Sequence variants of a minibinder against a Lactobacillaceae esterase

Target esterase, possibly one domain of the full protein: MNLLENLGIHQDLVTKDRVELSMPVQAKHLQPYGIVHGGINTVLAETAASLGANANVAPGRIAVGVNVTTQHLQAIREGVIFVVATPDHVGRTLQTWQARLLVNDRLTATATITLMNVPAPTNNHKH

Starting minibinder, 85 residues: SNYVVDPNDPEDMEEFEEVQQEHAELKARLQRAQARLQRMLESGESSEEEVAEQQAEVARRFQTVEQAAQLVLEGEQEIVAALQQ

The two are predicted to dock like this:
Amino acid sequence: MNLLENLGIHQDLVTKDRVELSMPVQAKHLQPYGIVHGGINTVLAETAASLGANANVAPGRIAVGVNVTTQHLQAIREGVIFVVATPDHVGRTLQTWQARLLVNDRLTATATITLMNVPAPTNNHKH
Amino acid sequence: SNYVVDPNDPEDMEEFEEVQQEHAELKARLQRAQARLQRMLESGESSEEEVAEQQAEVARRFQTVEQAAQLVLEGEQEIVAALQQ
Repeated sequence: MNLLENLGIHQDLVTKDRVELSMPVQAKHLQPYGIVHGGINTVLAETAASLGANANVAPGRIAVGVNVTTQHLQAIREGVIFVVATPDHVGRTLQTWQARLLVNDRLTATATITLMNVPAPTNNHKH
Repeated sequence: SNYVVDPNDPEDMEEFEEVQQEHAELKARLQRAQARLQRMLESGESSEEEVAEQQAEVARRFQTVEQAAQLVLEGEQEIVAALQQ
């Protein structure tokens, strides 16, 4: 079971210029006092950006996340987290994406993600 | 650990040059967004909502430039470290 399956992340839309994810809040996402761990926001944002970025790369390349900056705006206790990611810059080597996270139509986090377009791994795993 | 540049690998150096070029492009976009915000504030003709939207764009572009600048710095540090070995 990969991380996305383990966390219950659904890929609702994946295109070159928009990615939408959703994740129902579960007990495994919570800190002991009943608030979703802030790192969940970062995983969701980077996942969305990575999916969109990889839809943009030339054949033989992949987009790899390099930096994520997340602003945690509101605590999340329950419901479904929706993520919308859109690109700001799709260059030959760099991509930058923005992600917005919402619960009950209210903004709960934002993130800026930088990725690099690099040659895809061959049949040896150099990373 | 995230960004490694080997100065003896021509593909790494070409990639680093592209990172530098794209960072400069992002900086230029930030500068244009900042200039637009300044003109909006000086003219006073824009609504509060329009100003807030432009302020958010400037903040977003600043974060993007900062992240790209960090990649440039890491690449420079890797090259210097490699040449000192």

The site on the esterase is a set of strands, rich in threonine and other polar residues, together with a loop formed by G91, R92 and T93. Helix 1 of the binder lies against this loop and the flanking target residues H89 and L94, while helix 2 crosses the strands around target T96, T112 and T114. The structures and all effects on binding described here are computed predictions, not measurements. Each round mutates the current lead, the best design so far, and is compared with it.

Problem: In round 1, what does E22L + L71Y do to the starting design?

Solution: Predicted affinity stays about the same, and the starting design remains the current lead. Binder E22, on helix 1, hydrogen bonds to target H89 and the backbone of T93 and L94. Leucine cannot make these bonds and only grazes target V66, L94 and T114. On helix 2, Y71 keeps the contact with target M116 but trades V66 for T93. The binder adopts a different pose, so this result says little about whether leucine suits the original one.

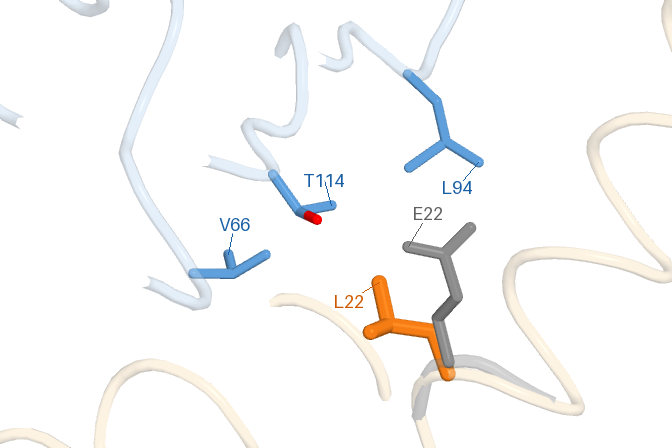
E22L near target V66, L94 and T114, with the old binder laid onto the new pose, the old side chain in gray, the new one in orange and target residues in blue. Throughout, dashed lines are the polar contacts of just the one model drawn; the text follows the consensus of the predictions, so the two can differ.

Problem: How does A59E + Q67E, on helix 2, fare in round 2?

Solution: The pair is predicted to destabilize the complex severely and is dropped. Binder Q67 lies against target N67, T112 and T114, hydrogen bonding to the T69 and T114 side chains and the T112 and T114 backbone. Binder A59 has no consistent contact. The variant cannot be placed reliably, so any explanation is an inference: glutamate adds a charge and lacks the amide hydrogens that glutamine can donate.

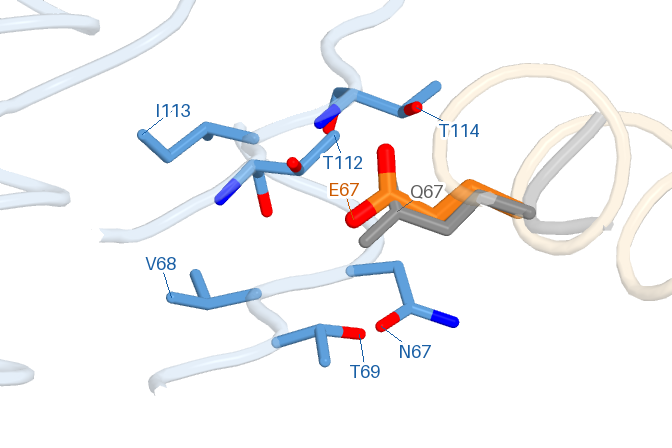
Q67E, with the variant laid onto the earlier pose beside target N67, T69, T112 and T114.

Problem: What follows in round 3 when E18D shortens an acidic side chain on helix 1?

Solution: Predicted affinity rises, and E18D enters the current lead. Binder E18 forms only a salt bridge with target R92. D18 keeps that bridge, rests against R92 and T93, and adds a hydrogen bond to T93. The shorter side chain seems to hold its carboxylate at a better distance for this loop.

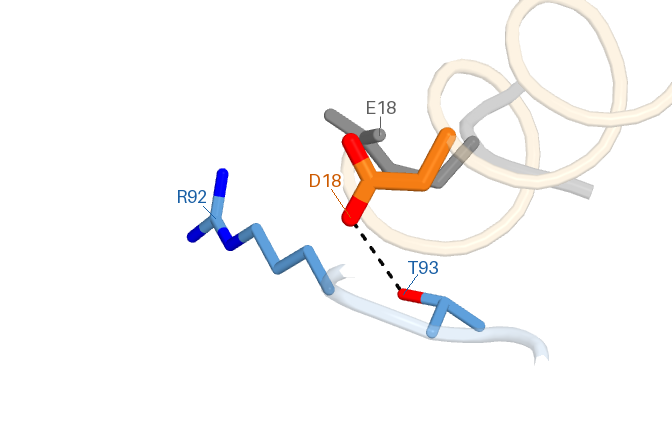
E18D beside target R92 and T93.

Problem: Round 4 makes R29S on helix 1. What is the effect?

Solution: Little change in affinity is expected, and the mutation is not kept. Binder R29 leans on target H89 and hydrogen bonds to it and to the D88 backbone, whereas serine makes no lasting contact. Those bonds apparently bring little net gain, perhaps because ordering a flexible arginine has its own cost.

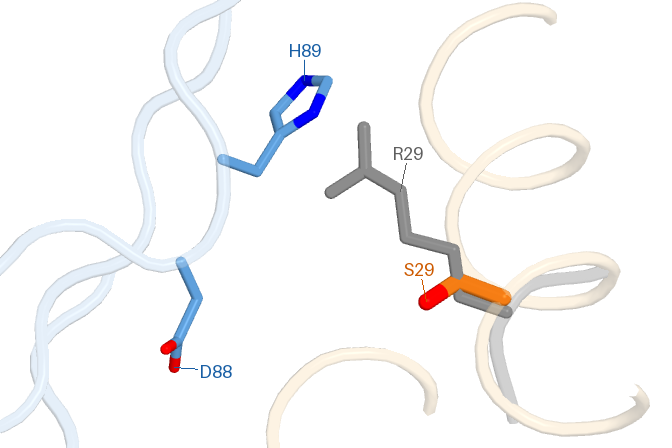
R29S beside target D88 and H89.

Problem: What comes of L26I + R60H in round 5?

Solution: The pair is expected to enhance affinity greatly, and both mutations are carried forward. On helix 2, R60 reaches only target Q98. The compact H60 ring sits against target D88, Q98 and T112, with hydrogen bonds to D88 and T112. On helix 1, I26 touches target H89 as leucine does. Elsewhere, binder E15 gains contact with target M116, while binder R29 loses its hold on H89. The histidine's new bonds are a plausible source of the gain, though the two mutations are not tested separately.

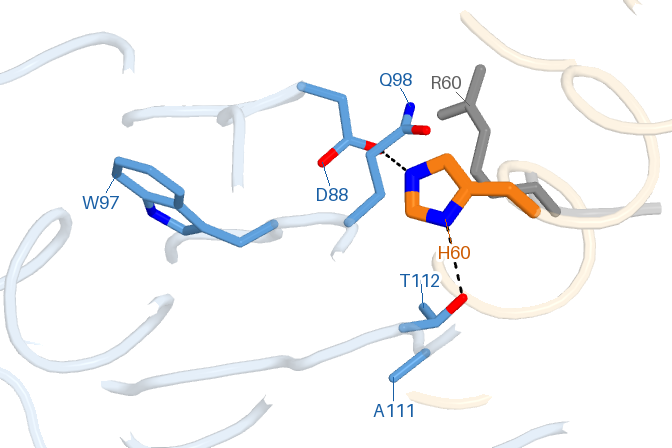
R60H among target D88, Q98 and T112.

Problem: How does the current lead respond to R29K + E78S in round 6?

Solution: These mutations are predicted to stabilize the complex, and both join the current lead. Binder R29 by now only brushes target D88 and H89, and K29 restores hydrogen bonds to H89 and the D88 backbone. Lysine may fit the available space better. Position 78, on helix 2, has no regular target contact as either residue, although removing its charge could also contribute.

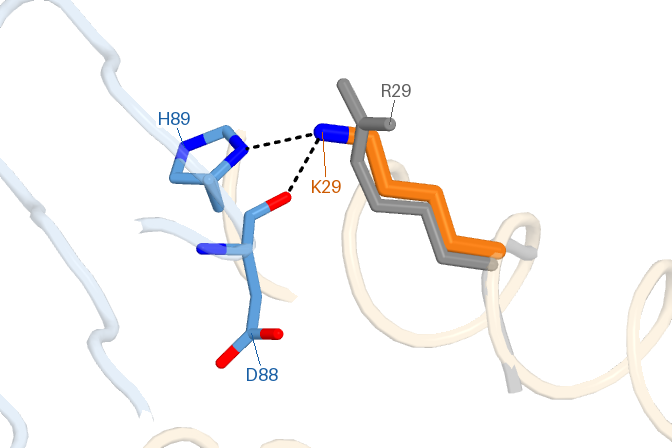
R29K next to target D88 and H89.

Problem: Round 7 places glutamates on helix 2 with H60E + Q67E. What happens?

Solution: Predicted affinity falls sharply, and neither is kept. No dependable binding pose emerges. The pair replaces both the histidine that bonds to target D88 and T112 and the glutamine that bonds to target T69 and T114. E60 would probably be repelled by D88. Q67E also features in round 2, which casts suspicion on it without isolating its effect.

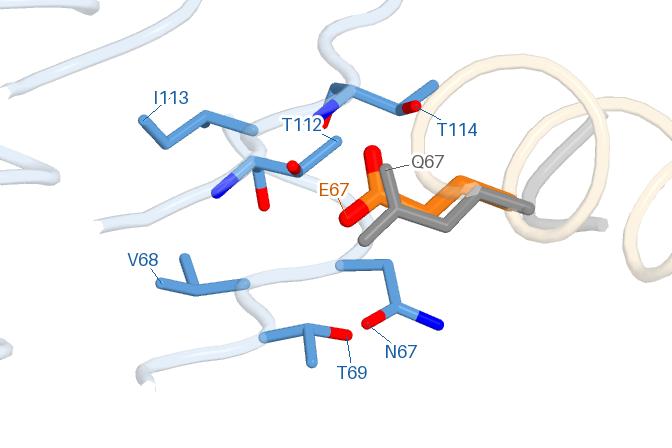
Q67E, with the variant superimposed on the earlier pose near target N67, T69, T112 and T114.

Problem: What is the result of H60R + R61N in round 8?

Solution: The pair is expected to reduce affinity greatly, so the current lead stands. R60 touches only target Q98, giving up the histidine's bonds to D88 and T112, and binder K29 loses its bond to target H89. Neighboring binder R61 has just a faint contact with D88, which N61 lacks. Together with round 5, this suggests a preference for histidine over arginine at position 60, although each comparison includes another mutation.

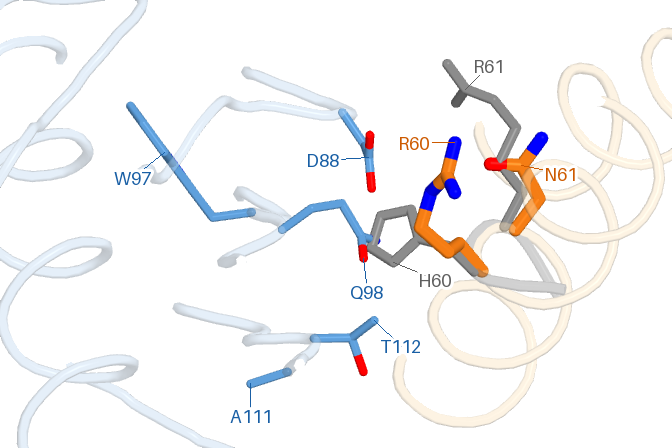
H60R + R61N near target D88, Q98 and T112.

Problem: In round 9, how does H60Y + L71I affect the complex?

Solution: It is predicted to destabilize the complex strongly and is set aside. In the current lead, H60 fits among target D88, Q98 and T112, and L71 rests on target V66. The variant's placement is too uncertain to show new contacts. Tyrosine may be too long to reproduce the histidine's bonds, or the branched isoleucine may meet V66 poorly.

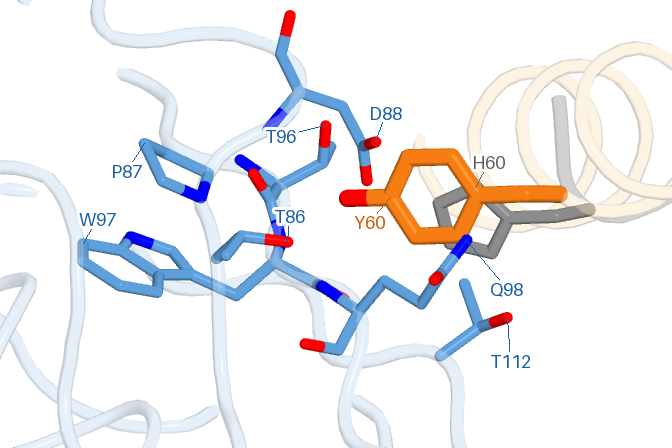
H60Y, with the variant laid onto the earlier pose by target D88, T96, Q98 and T112.

Problem: What does removing a methyl group through T64S do in round 10?

Solution: Predicted affinity is essentially unchanged, and T64 stays. At this helix 2 position, serine keeps the contact with target T96 and adds a hydrogen bond to target D88. The methyl group appears dispensable, and the new bond may do little more than replace one to water.

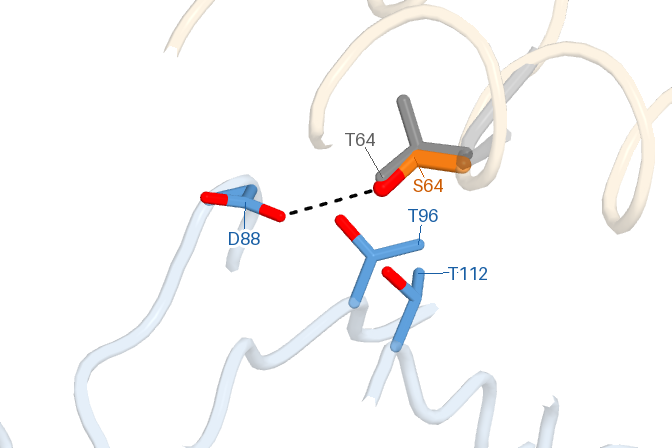
T64S among target D88, T96 and T112.

Problem: Round 11 exchanges an acid for its amide with E22Q. How does the design fare?

Solution: Predicted affinity falls steeply, and E22 is retained. The glutamate nestles against the target loop, hydrogen bonding to H89 and the backbone of R92, T93 and L94. Q22 only skims H89. The pose shifts, binder D18 loses its salt bridge with target R92, and binder L71 leaves target V66. A carboxylate accepts hydrogen bonds at both oxygens, which probably lets it anchor this pose at the loop's backbone NH groups.

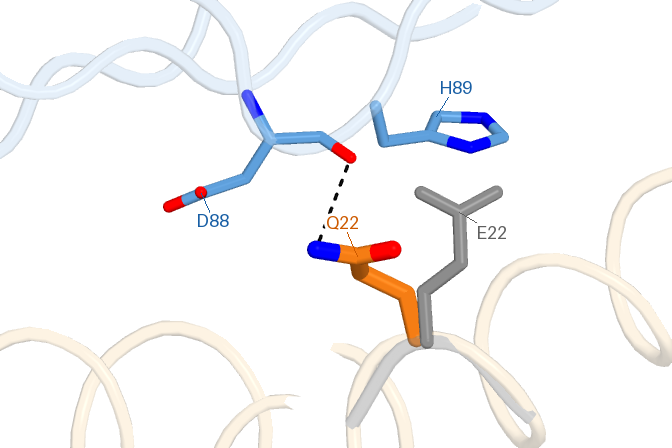
E22Q near target D88 and H89, with the old binder laid onto the new pose.

Problem: What about E22V, in round 12?

Solution: Valine is expected to reduce affinity by a wide margin and is not adopted. The variant finds no reliable pose, and a short nonpolar side chain can supply none of the glutamate's bonds to target H89 and the loop. Leucine in round 1 lacks them too, but it comes with L71Y and a different pose that may compensate.

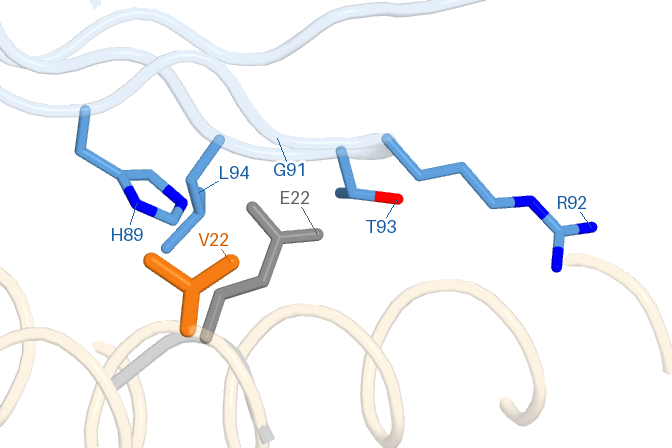
E22V, with the variant laid onto the earlier pose at target H89, G91, R92, T93 and L94.

Problem: Where does Y3N + I26L leave the design in round 13?

Solution: The pair is predicted to destabilize the complex, and the current lead is unchanged. Y3, in the binder's N-terminal loop, lies on target M116, which the smaller, polar N3 hardly reaches. Binder L26 still touches target H89 and adds T96. Loss of the aromatic contact with methionine is a reasonable explanation, but a preference for isoleucine at position 26 would also fit round 5.

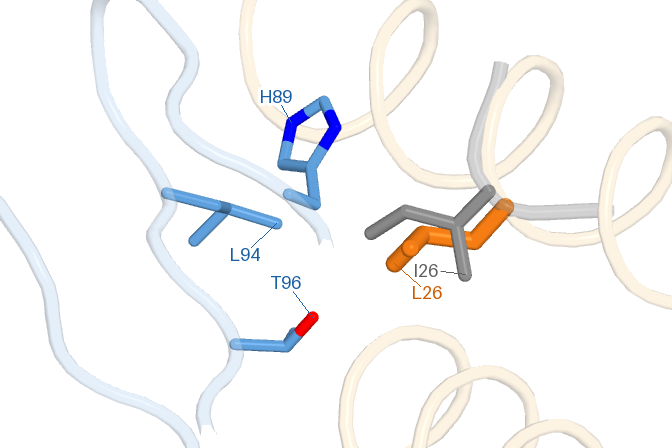
I26L beside target H89, L94 and T96.

Problem: What is the effect of Q63S, on helix 2, in round 14?

Solution: Predicted affinity holds roughly level, and Q63 remains. Serine loses the glutamine's hydrogen bond to target T112 but still touches that residue, and binder T64 now touches it too. Either the bond contributes little or the new packing offsets its loss.

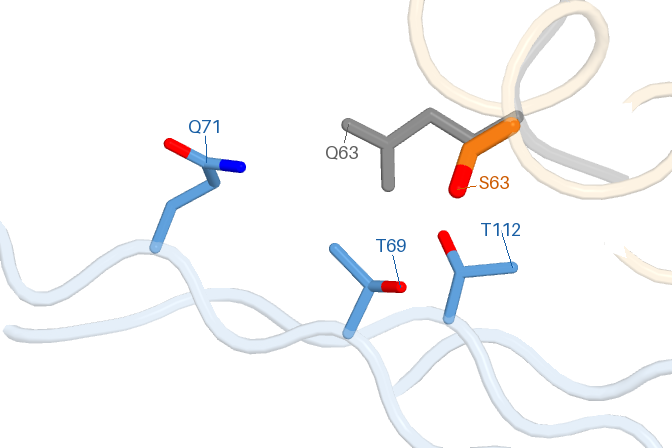
Q63S near target T69, Q71 and T112.

Problem: Round 15 introduces a larger, nonpolar side chain with T64L. What follows?

Solution: T64L is expected to reduce affinity and is discarded. Threonine touches only target T96, while leucine also reaches D88 and T112. Binder Q67 gains a hydrogen bond to T112, but binder H60 loses its own, and binder K29 loses its bond to target H89. Since serine is tolerated here, leucine's bulk probably disturbs the surrounding polar contacts.

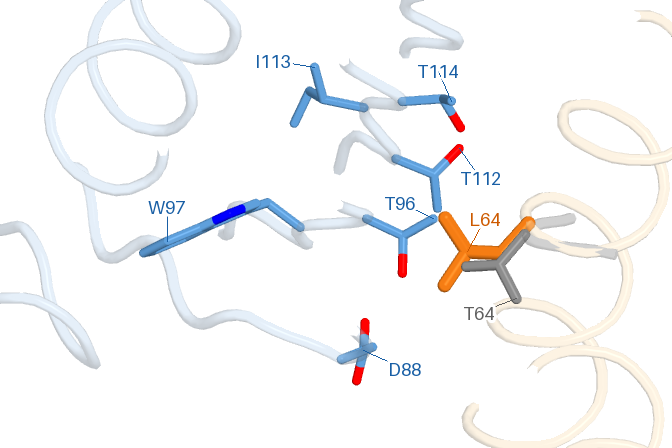
T64L among target D88, T96, T112 and T114.

Problem: How does E22D + K29Q compare with the current lead in round 16?

Solution: Predicted affinity falls, and neither mutation is kept. Binder Q29 retains lysine's hydrogen bond partners. D22 still bonds to target H89 and the T93 and L94 backbone but misses the R92 backbone. Binder D18 also loses packing against target T93, and binder Q67 loses its contacts with target T112. New contacts from binder V19, E57 and R61 to target T93, Q98 and D88, respectively, apparently do not compensate. Aspartate may be too short, though the loss of lysine's charge could matter as well.

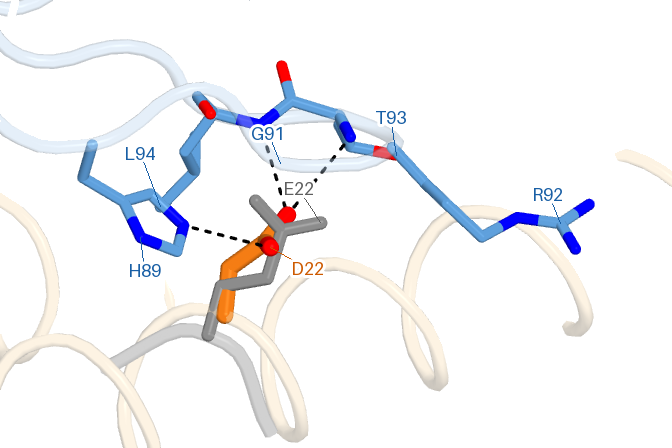
E22D at target H89, G91, R92, T93 and L94.

The best design overall is the one from round 6, carrying E18D + L26I + R29K + R60H + E78S. Its predicted affinity is far above that of the starting design, and its interface is modelled with confidence.

Final sequence: SNYVVDPNDPEDMEEFEDVQQEHAEIKAKLQRAQARLQRMLESGESSEEEVAEQQAEVAHRFQTVEQAAQLVLEGEQSIVAALQQ

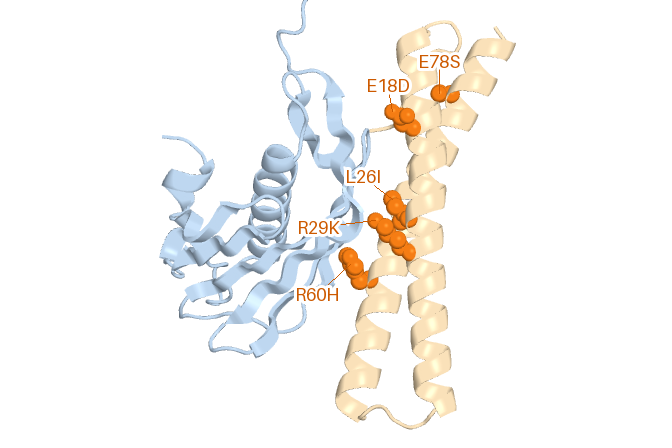
The final complex, with the target in pale blue, the binder in pale orange and the side chains that differ from the start as orange spheres.

On helix 1, the predictions favor acidic side chains of the appropriate length facing the target loop: aspartate at binder position 18 for target R92 and T93, and glutamate at 22 for H89 and the loop backbone. On helix 2, they favor residues that can both donate and accept hydrogen bonds: histidine at 60 for target D88 and T112, and glutamine at 67 for T69 and T114. The helix 2 preferences rest on paired mutations, as does the support for binder I26 and K29 beside target H89, binder Y3 on target M116, and binder L71 on target V66. Binder positions 63 and 64 each tolerate serine. The predictions argue against glutamine or valine at 22 and leucine at 64 and, with less certain attribution, against aspartate at 22, glutamate at 67, and glutamate, arginine or tyrosine at 60.